User: The target is a bacterial alpha/beta hydrolase family protein.

Target sequence: MTDVIFVHGALVRDGAWWWRPTADLLEARAGLRSRALALPSCGETADPGRASDPASPRSAPAADAPPAPGLVEDAAALRRLLDDVEDDVVVVAHSYGGTVVAEAGRHPAVARLLLVSSYLPDVGATQASLLADEPDPVAIGDAGGGLLALEGHDAGSFGARFLQDADPVVQREAWSRVTGQSAGAFVTPTTAAGWQGVDSTYLVCADDRSTTPELQRRHAARATRSVELPTGHHPFVTRPDLVAEQVLARRS

Starting nanobody sequence: QVQLQESGGGLVQAGGSLRLSCAASGHWRKILEVGWFRQAPGKEREFVGAIIWIIGLASYADSVKDRFTISRDNAKNTVYLEMNNLKPEDTAVYYCAANENFNPKDYKEDEWDYWGQGTQVTVSS

Co-folded model of the target and the binder:
Amino acid sequence: MTDVIFVHGALVRDGAWWWRPTADLLEARAGLRSRALALPSCGETADPGRASDPASPRSAPAADAPPAPGLVEDAAALRRLLDDVEDDVVVVAHSYGGTVVAEAGRHPAVARLLLVSSYLPDVGATQASLLADEPDPVAIGDAGGGLLALEGHDAGSFGARFLQDADPVVQREAWSRVTGQSAGAFVTPTTAAGWQGVDSTYLVCADDRSTTPELQRRHAARATRSVELPTGHHPFVTRPDLVAEQVLARRS
Amino acid sequence: QVQLQESGGGLVQAGGSLRLSCAASGHWRKILEVGWFRQAPGKEREFVGAIIWIIGLASYADSVKDRFTISRDNAKNTVYLEMNNLKPEDTAVYYCAANENFNPKDYKEDEWDYWGQGTQVTVSS
Repeated sequence: MTDVIFVHGALVRDGAWWWRPTADLLEARAGLRSRALALPSCGETADPGRASDPASPRSAPAADAPPAPGLVEDAAALRRLLDDVEDDVVVVAHSYGGTVVAEAGRHPAVARLLLVSSYLPDVGATQASLLADEPDPVAIGDAGGGLLALEGHDAGSFGARFLQDADPVVQREAWSRVTGQSAGAFVTPTTAAGWQGVDSTYLVCADDRSTTPELQRRHAARATRSVELPTGHHPFVTRPDLVAEQVLARRS
Repeated sequence: QVQLQESGGGLVQAGGSLRLSCAASGHWRKILEVGWFRQAPGKEREFVGAIIWIIGLASYADSVKDRFTISRDNAKNTVYLEMNNLKPEDTAVYYCAANENFNPKDYKEDEWDYWGQGTQVTVSS
């Protein structure tokens, strides 16, 4: 039985790590079972032998390798997970994860969306075009082999921008999970708007230094309702109590 | 409302290198993609390469792949074309172009919203 599905954001791996503090609270408080999607576009796969080398997560693939999975494959992975569950699931999506939810389309198993500093794009949008709405977008660049990577950061500057409300140990753990991601996640236009017609709560991260609260509020206006949190970009890590509260608030 | 200014053209010997710049001004924040085109004497304008401004992803025509590199500097609102191992057949007027929309895969010149004036590159043998 799966009550909650988590969809992580761009340029990170180890999806379950990001959601664990929130997943643990949901289990402890209400016995909720959850699954964390690992997005194919971030190099995560069901093959443990291929995905288990953390020493070189940003290594460029061989020139003759097949194209890396992109937005289409991320959305298909979400849809396959939804096909395996009973109805009445809450999908919790972070950042780029909302674009994955949009591309996955409407699914009868989804009862509600929780969108965390995320996007509710129209059909035809690309993640690149959504990022362009920022006055100072997060720097991303070509890492070769069809991959994009975060630019201009080290562990310290990453922590200051993306996790300023976390302690340094958490910041370093998060930094070790930043990875390359297929360009197809960013440049493939959406073909569906799976958030339309679904009950949703948008969590505005009011101290977010990567996705500005102003951009978040524009997307939040498209959700059924919104709540402002006094957090940076990752409340499910830094204030999992606030995220869990929102998952539980509308269970009935 | 967007102005593009190329610079950096000139005369260079075969095998040499040159860097062109395309500086954007005006309402440049609505630009999603910047491209480079070139026109040799008596030829039609041809695509050289393009970069998606926000994510720094570049693509190239086959004839210049591995020799040319496109990059950008967001602080200066500038796109660069680094041309290495230049050949006489690279002699052309080089133009930058910009688009408010994500460009189609064929990069036809009539699909671009804004154009610069061009800068001459001459490669001597």

Expert: All structures and binding effects discussed here are inferred by computation, not measured.

User: What does I55S+L57K do in the binder's CDR2?

Expert: I55 rests against target A128, I140, L148 and F186, and L57 against L148 and A183. Predicted binding is far weaker than for the starting design. No reliable pose emerges, but a small polar residue and a charged one probably suit this hydrophobic patch poorly.

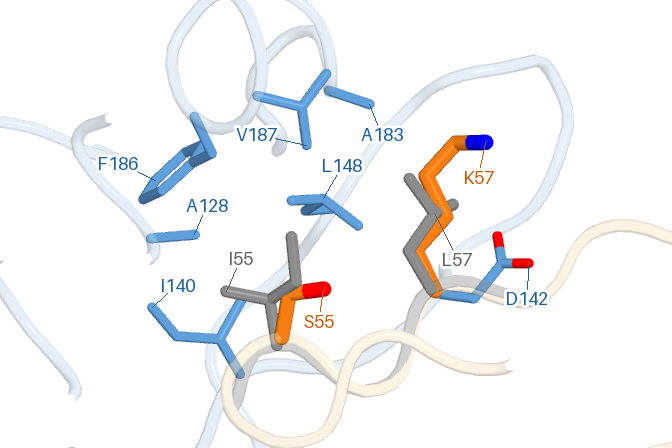
I55S+L57K is overlaid on the earlier pose near target I140, L148 and F186, with old side chains gray, new ones orange and target residues blue. In every panel, a dashed line is a polar contact in that particular model; the description keeps to bonds found in a majority of the models.

User: What about I54M, also in CDR2?

Expert: I54 contacts target A128, L131 and P137. The variant ranks worse, and its placement is uncertain. Methionine is still hydrophobic, so its longer, more flexible shape may be the difficulty.

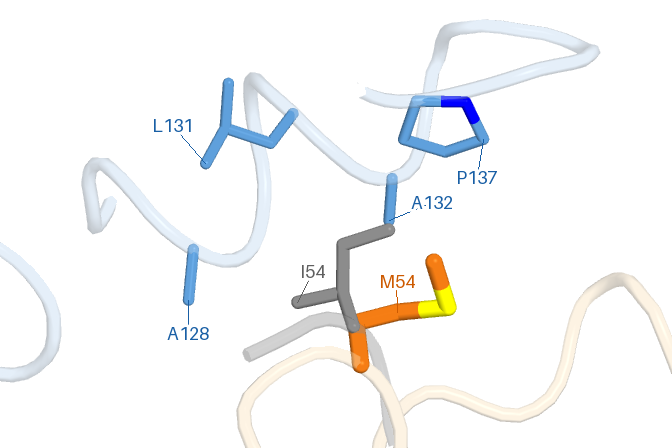
I54M is shown with target A128, L131, A132 and P137.

User: How does I55L+L57P fare?

Expert: The original pair covers the patch around target L148. Computed binding goes down sharply, leaving no dependable pose. Proline restricts the backbone and could distort CDR2, although this variant cannot separate the two substitutions.

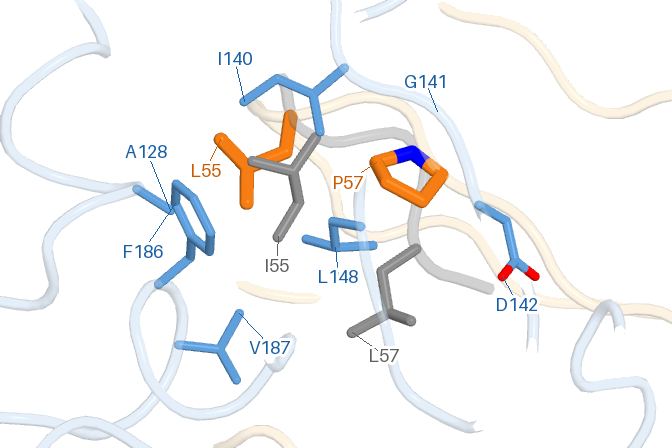
I55L+L57P appears beside target I140, D142, L148 and F186.

User: And L32F, in CDR1?

Expert: L32 lies against S129 in a target helix. The predicted effect is strongly negative. The ring may be hard to accommodate among the binder's present loops, but without a trustworthy pose the contacts offer no explanation.

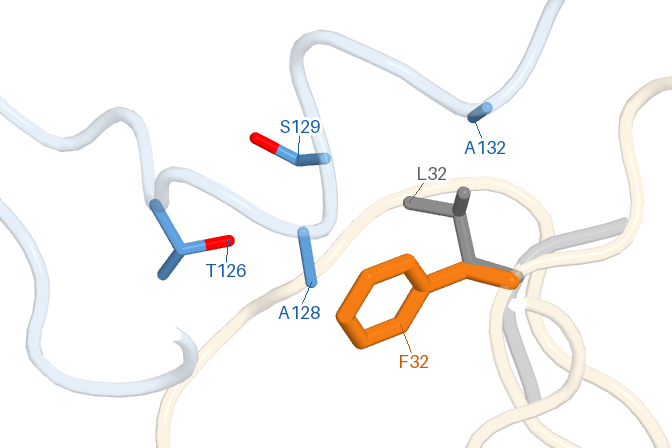
L32F is drawn with target T126, A128, S129 and A132.

User: What happens with I55D+L57V?

Expert: I55 sits among nonpolar target residues, including I140 and F186, while L57 reaches A183. Predicted binding is greatly reduced, and the new contacts cannot be assigned. Burying aspartate's charge would probably be costly, and the shorter valine may add to the loss.

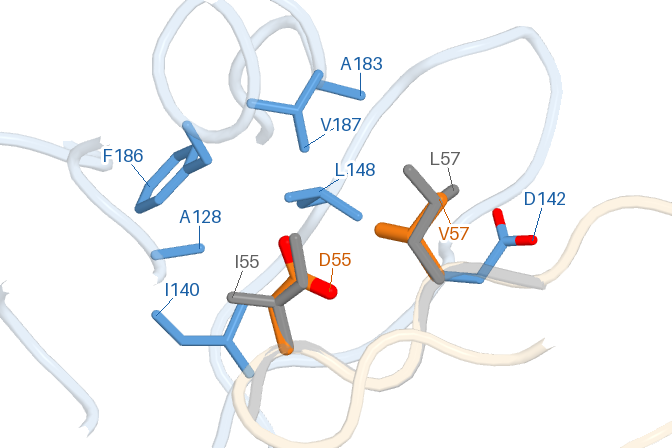
I55D+L57V is laid onto the earlier pose near target I140, L148, A183 and F186.

User: What if I54M is combined with L57E?

Expert: I54 meets target A128, L131 and P137, and L57 meets L148 and A183. I54M+L57E ranks far worse than the start, with no clear pose. Since I54M alone costs less, glutamate probably adds a penalty by bringing charge to a nonpolar surface.

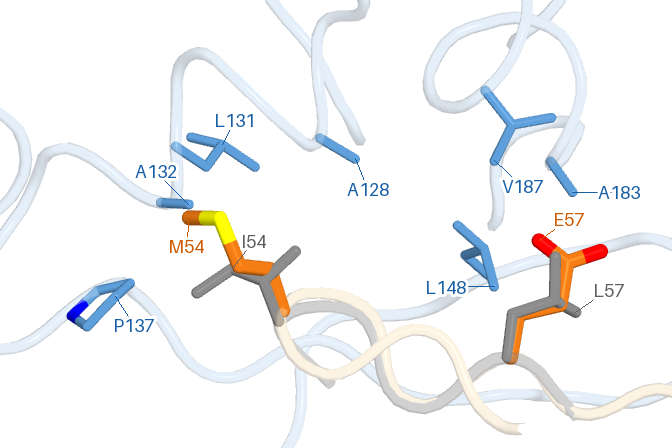
I54M+L57E is superimposed on the earlier pose beside target L131, P137, L148 and A183.

User: What does G56I do?

Expert: G56, in CDR2, only grazes target I140 and D142. Computed binding goes down, and the pose is unresolved. The loop may need glycine's backbone freedom, or lack room for a side chain here.

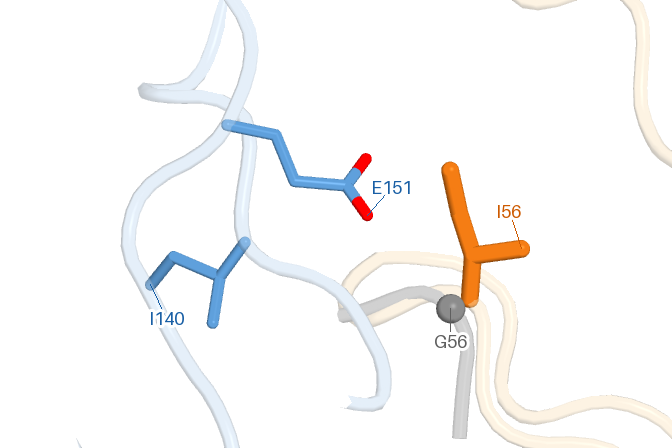
G56I is shown with target I140 and E151.

User: How about L32V+L57G?

Expert: L32 touches target S129, and L57 touches L148 and A183. Predicted binding is much weaker, with no reliable placement. Both substitutions remove nonpolar surface, a plausible cause, though their shares are unknown.

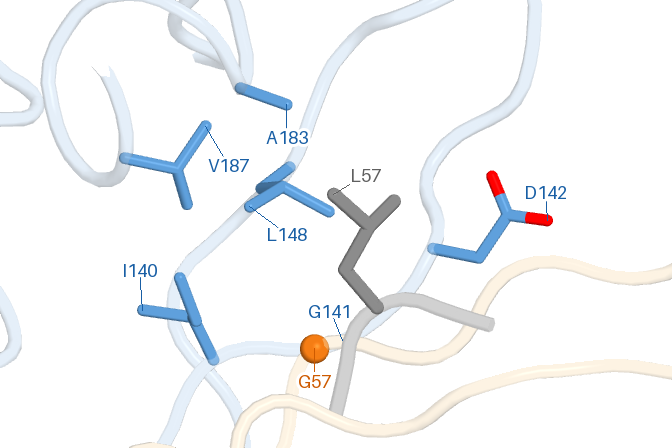
The L57G substitution appears with target I140, L148, A183 and V187.

User: And R29L+I54T?

Expert: R29, in CDR1, hydrogen-bonds to the backbone of target P135, while I54 leans on A128, L131 and P137. The variant ranks far worse and has no settled pose. Leucine's side chain cannot make that bond, and threonine brings a hydroxyl to a nonpolar contact, so either could contribute.

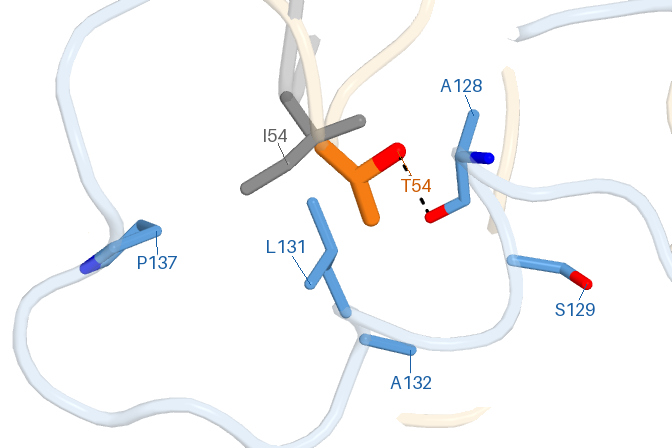
The I54T substitution is drawn near target A128, L131 and P137.

User: What comes of L32G+G56D?

Expert: L32 contacts target S129, and G56 brushes I140 and D142. Computed binding goes down steeply. No pose is dependable, but glycine gives up the side chain at binder position 32, and aspartate might strain CDR2 or repel target D142.

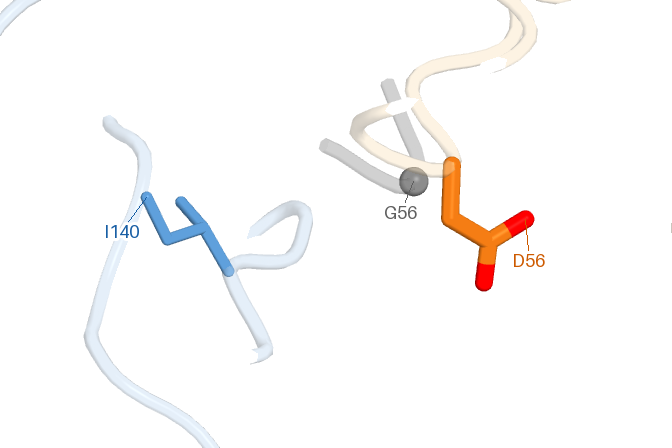
The G56D substitution is shown beside target I140.

User: What does L57G do alone?

Expert: L57 covers target L148 and A183. Predicted binding is greatly reduced, again without a clear pose, so the start remains the best design so far. This substitution suffices for a large loss, probably by removing hydrophobic contact and loosening the loop.

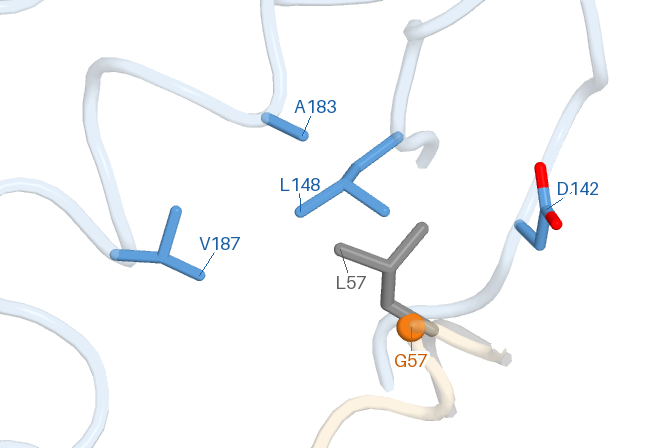
L57G is overlaid on the earlier pose with target D142, L148, A183 and V187.

User: What about F102K+P104V, in CDR3?

Expert: F102 makes only glancing contact with target V187, and P104 has no persistent partner. Predicted binding is improved, making this the best design so far, and both substitutions carry forward. Neither new residue touches the target consistently, and binder R29 loses its hydrogen bond to P135, so the contacts do not explain the gain. A change in CDR3's shape is one possibility.

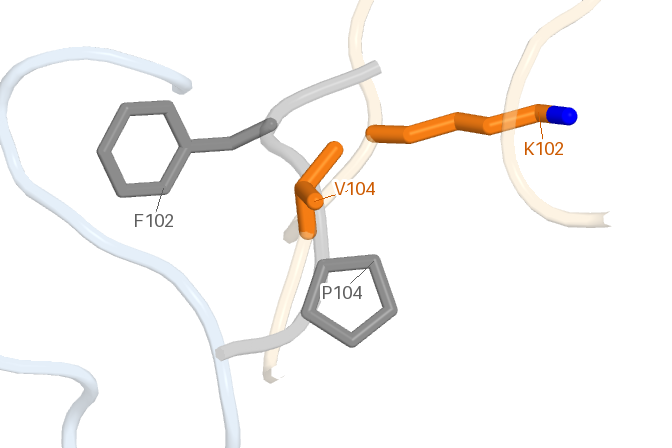
F102K+P104V is shown with the old binder laid onto the new pose and no target residue near enough to draw.

User: On that background, what does I52V+I55L do in CDR2?

Expert: I52 lightly touches target A128 and V187, while I55 nestles against A128, I140, L148 and F186. Predicted binding is essentially unchanged, and the pair is not kept. V52 grazes only A128. L55 retains all of isoleucine's partners and adds a hydrogen bond between its backbone and that of target D142. Leucine seems an adequate replacement here, which points toward proline as the trouble in I55L+L57P.

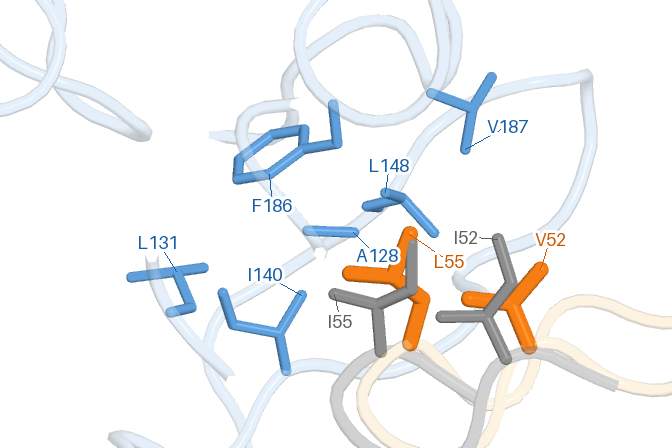
I52V+I55L appears with target A128, I140, L148, F186 and V187.

User: How does I54V fare?

Expert: I54 sits against target A128, L131 and P137. Computed binding goes up, and I54V joins the best design so far. V54 holds A128 and L131 but not P137, and binder R29 regains its bond to the P135 backbone. Given the methionine and threonine variants, a compact, branched, fully nonpolar side chain seems to fit best against this helix.

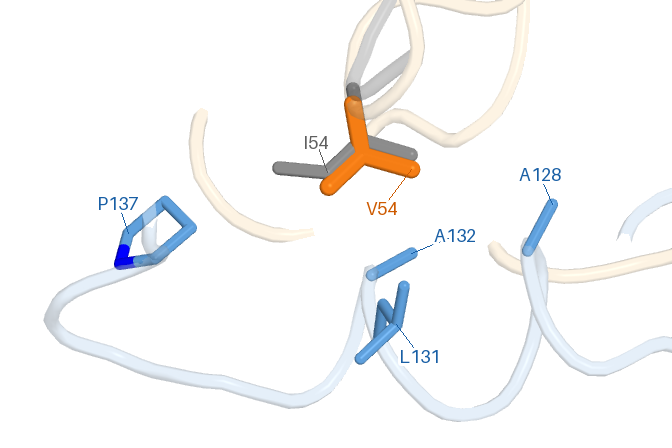
I54V is drawn with target A128, L131, A132 and P137.

User: What happens with I52H+N103K?

Expert: I52 skims target A128 and V187, and N103 in CDR3 hydrogen-bonds to the backbone of target G124. The variant ranks far worse and is dropped. H52 presses against V187, K103 has no stable contact, and binder V54 shifts from A128 to A132. The lost hydrogen bond or a displaced CDR2 could be responsible.

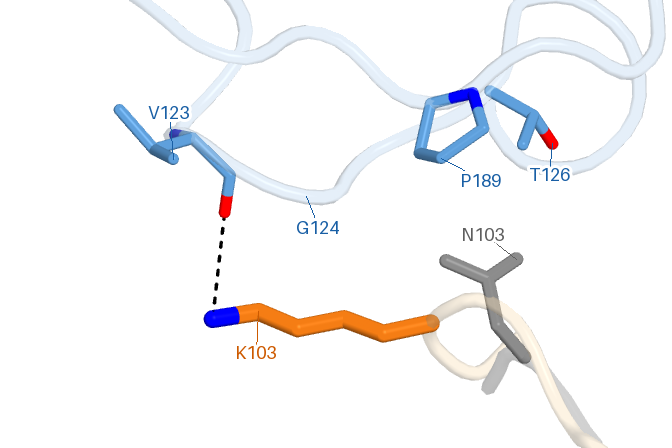
The N103K substitution is shown with target V123, G124, T126 and P189.

User: And L32F+W53M?

Expert: In the best design so far, L32 touches target A128 and S129, while W53 in CDR2 has no lasting target contact. Predicted binding is stronger, and both substitutions are kept. F32 spans A128, S129 and A132. Binder V54 gains contact with A132, L57 with A183 and K102 with S129, while R29 again loses its hydrogen bond.

L32F alone ranks far worse in the starting design, so its effect appears to depend on its surroundings. Replacing the bulky tryptophan may make room for the ring, but the substitutions already carried forward could also matter, and neither new one can take sole credit.

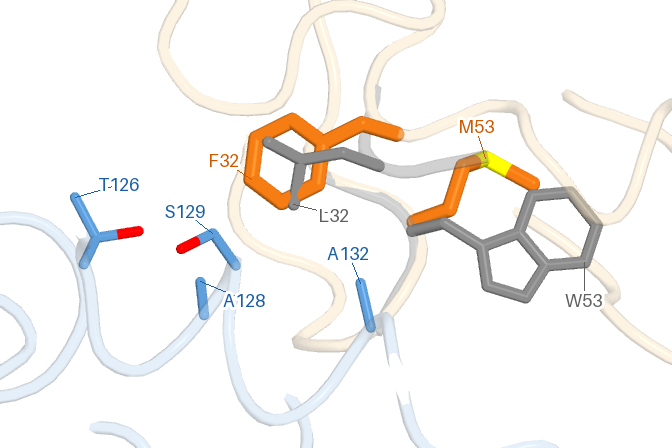
L32F+W53M appears beside target T126, A128, S129 and A132.

User: Which design is best overall?

Expert: The one carrying L32F+W53M+I54V+F102K+P104V, which ranks far better than the start and has a confidently predicted interface.

Final sequence: QVQLQESGGGLVQAGGSLRLSCAASGHWRKIFEVGWFRQAPGKEREFVGAIIMVIGLASYADSVKDRFTISRDNAKNTVYLEMNNLKPEDTAVYYCAANENKNVKDYKEDEWDYWGQGTQVTVSS

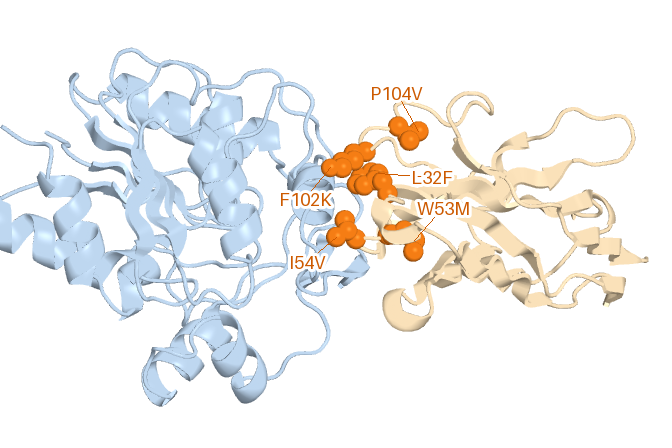
The whole final complex is shown with the target pale blue, the binder pale orange and side chains that differ from the start as orange spheres.

User: What does this target want from a binder?

Expert: The predictions favor a hydrophobic CDR2 at the center of the interface. In the final model, binder V54 meets target A128, L131, A132 and P137, I55 meets A128, I140, L148 and F186, and L57 meets L148 and A183. The preferred pattern is a compact nonpolar residue at 54, isoleucine or possibly leucine at 55, glycine at 56 and leucine at 57. Nearby, binder F32 lies along the target helix at A128, S129 and A132, though the ring is favored only alongside the other final substitutions.

Polar contacts complete the modelled interface. Framework R72 hydrogen-bonds to the backbone of target I140 and forms a salt bridge with E151, although no variant tests its importance. Binder K102 touches target S129 and pairs with D133, suggesting that positive charge suits both positions. Binder N103 may be worth keeping, whereas the R29 hydrogen bond appears dispensable.

The predictions disfavor methionine at binder position 54, isoleucine at 56 and glycine at 57. On the less direct evidence of paired substitutions, they also argue against polar or charged residues across 54 to 57, proline at 57, and I52H+N103K.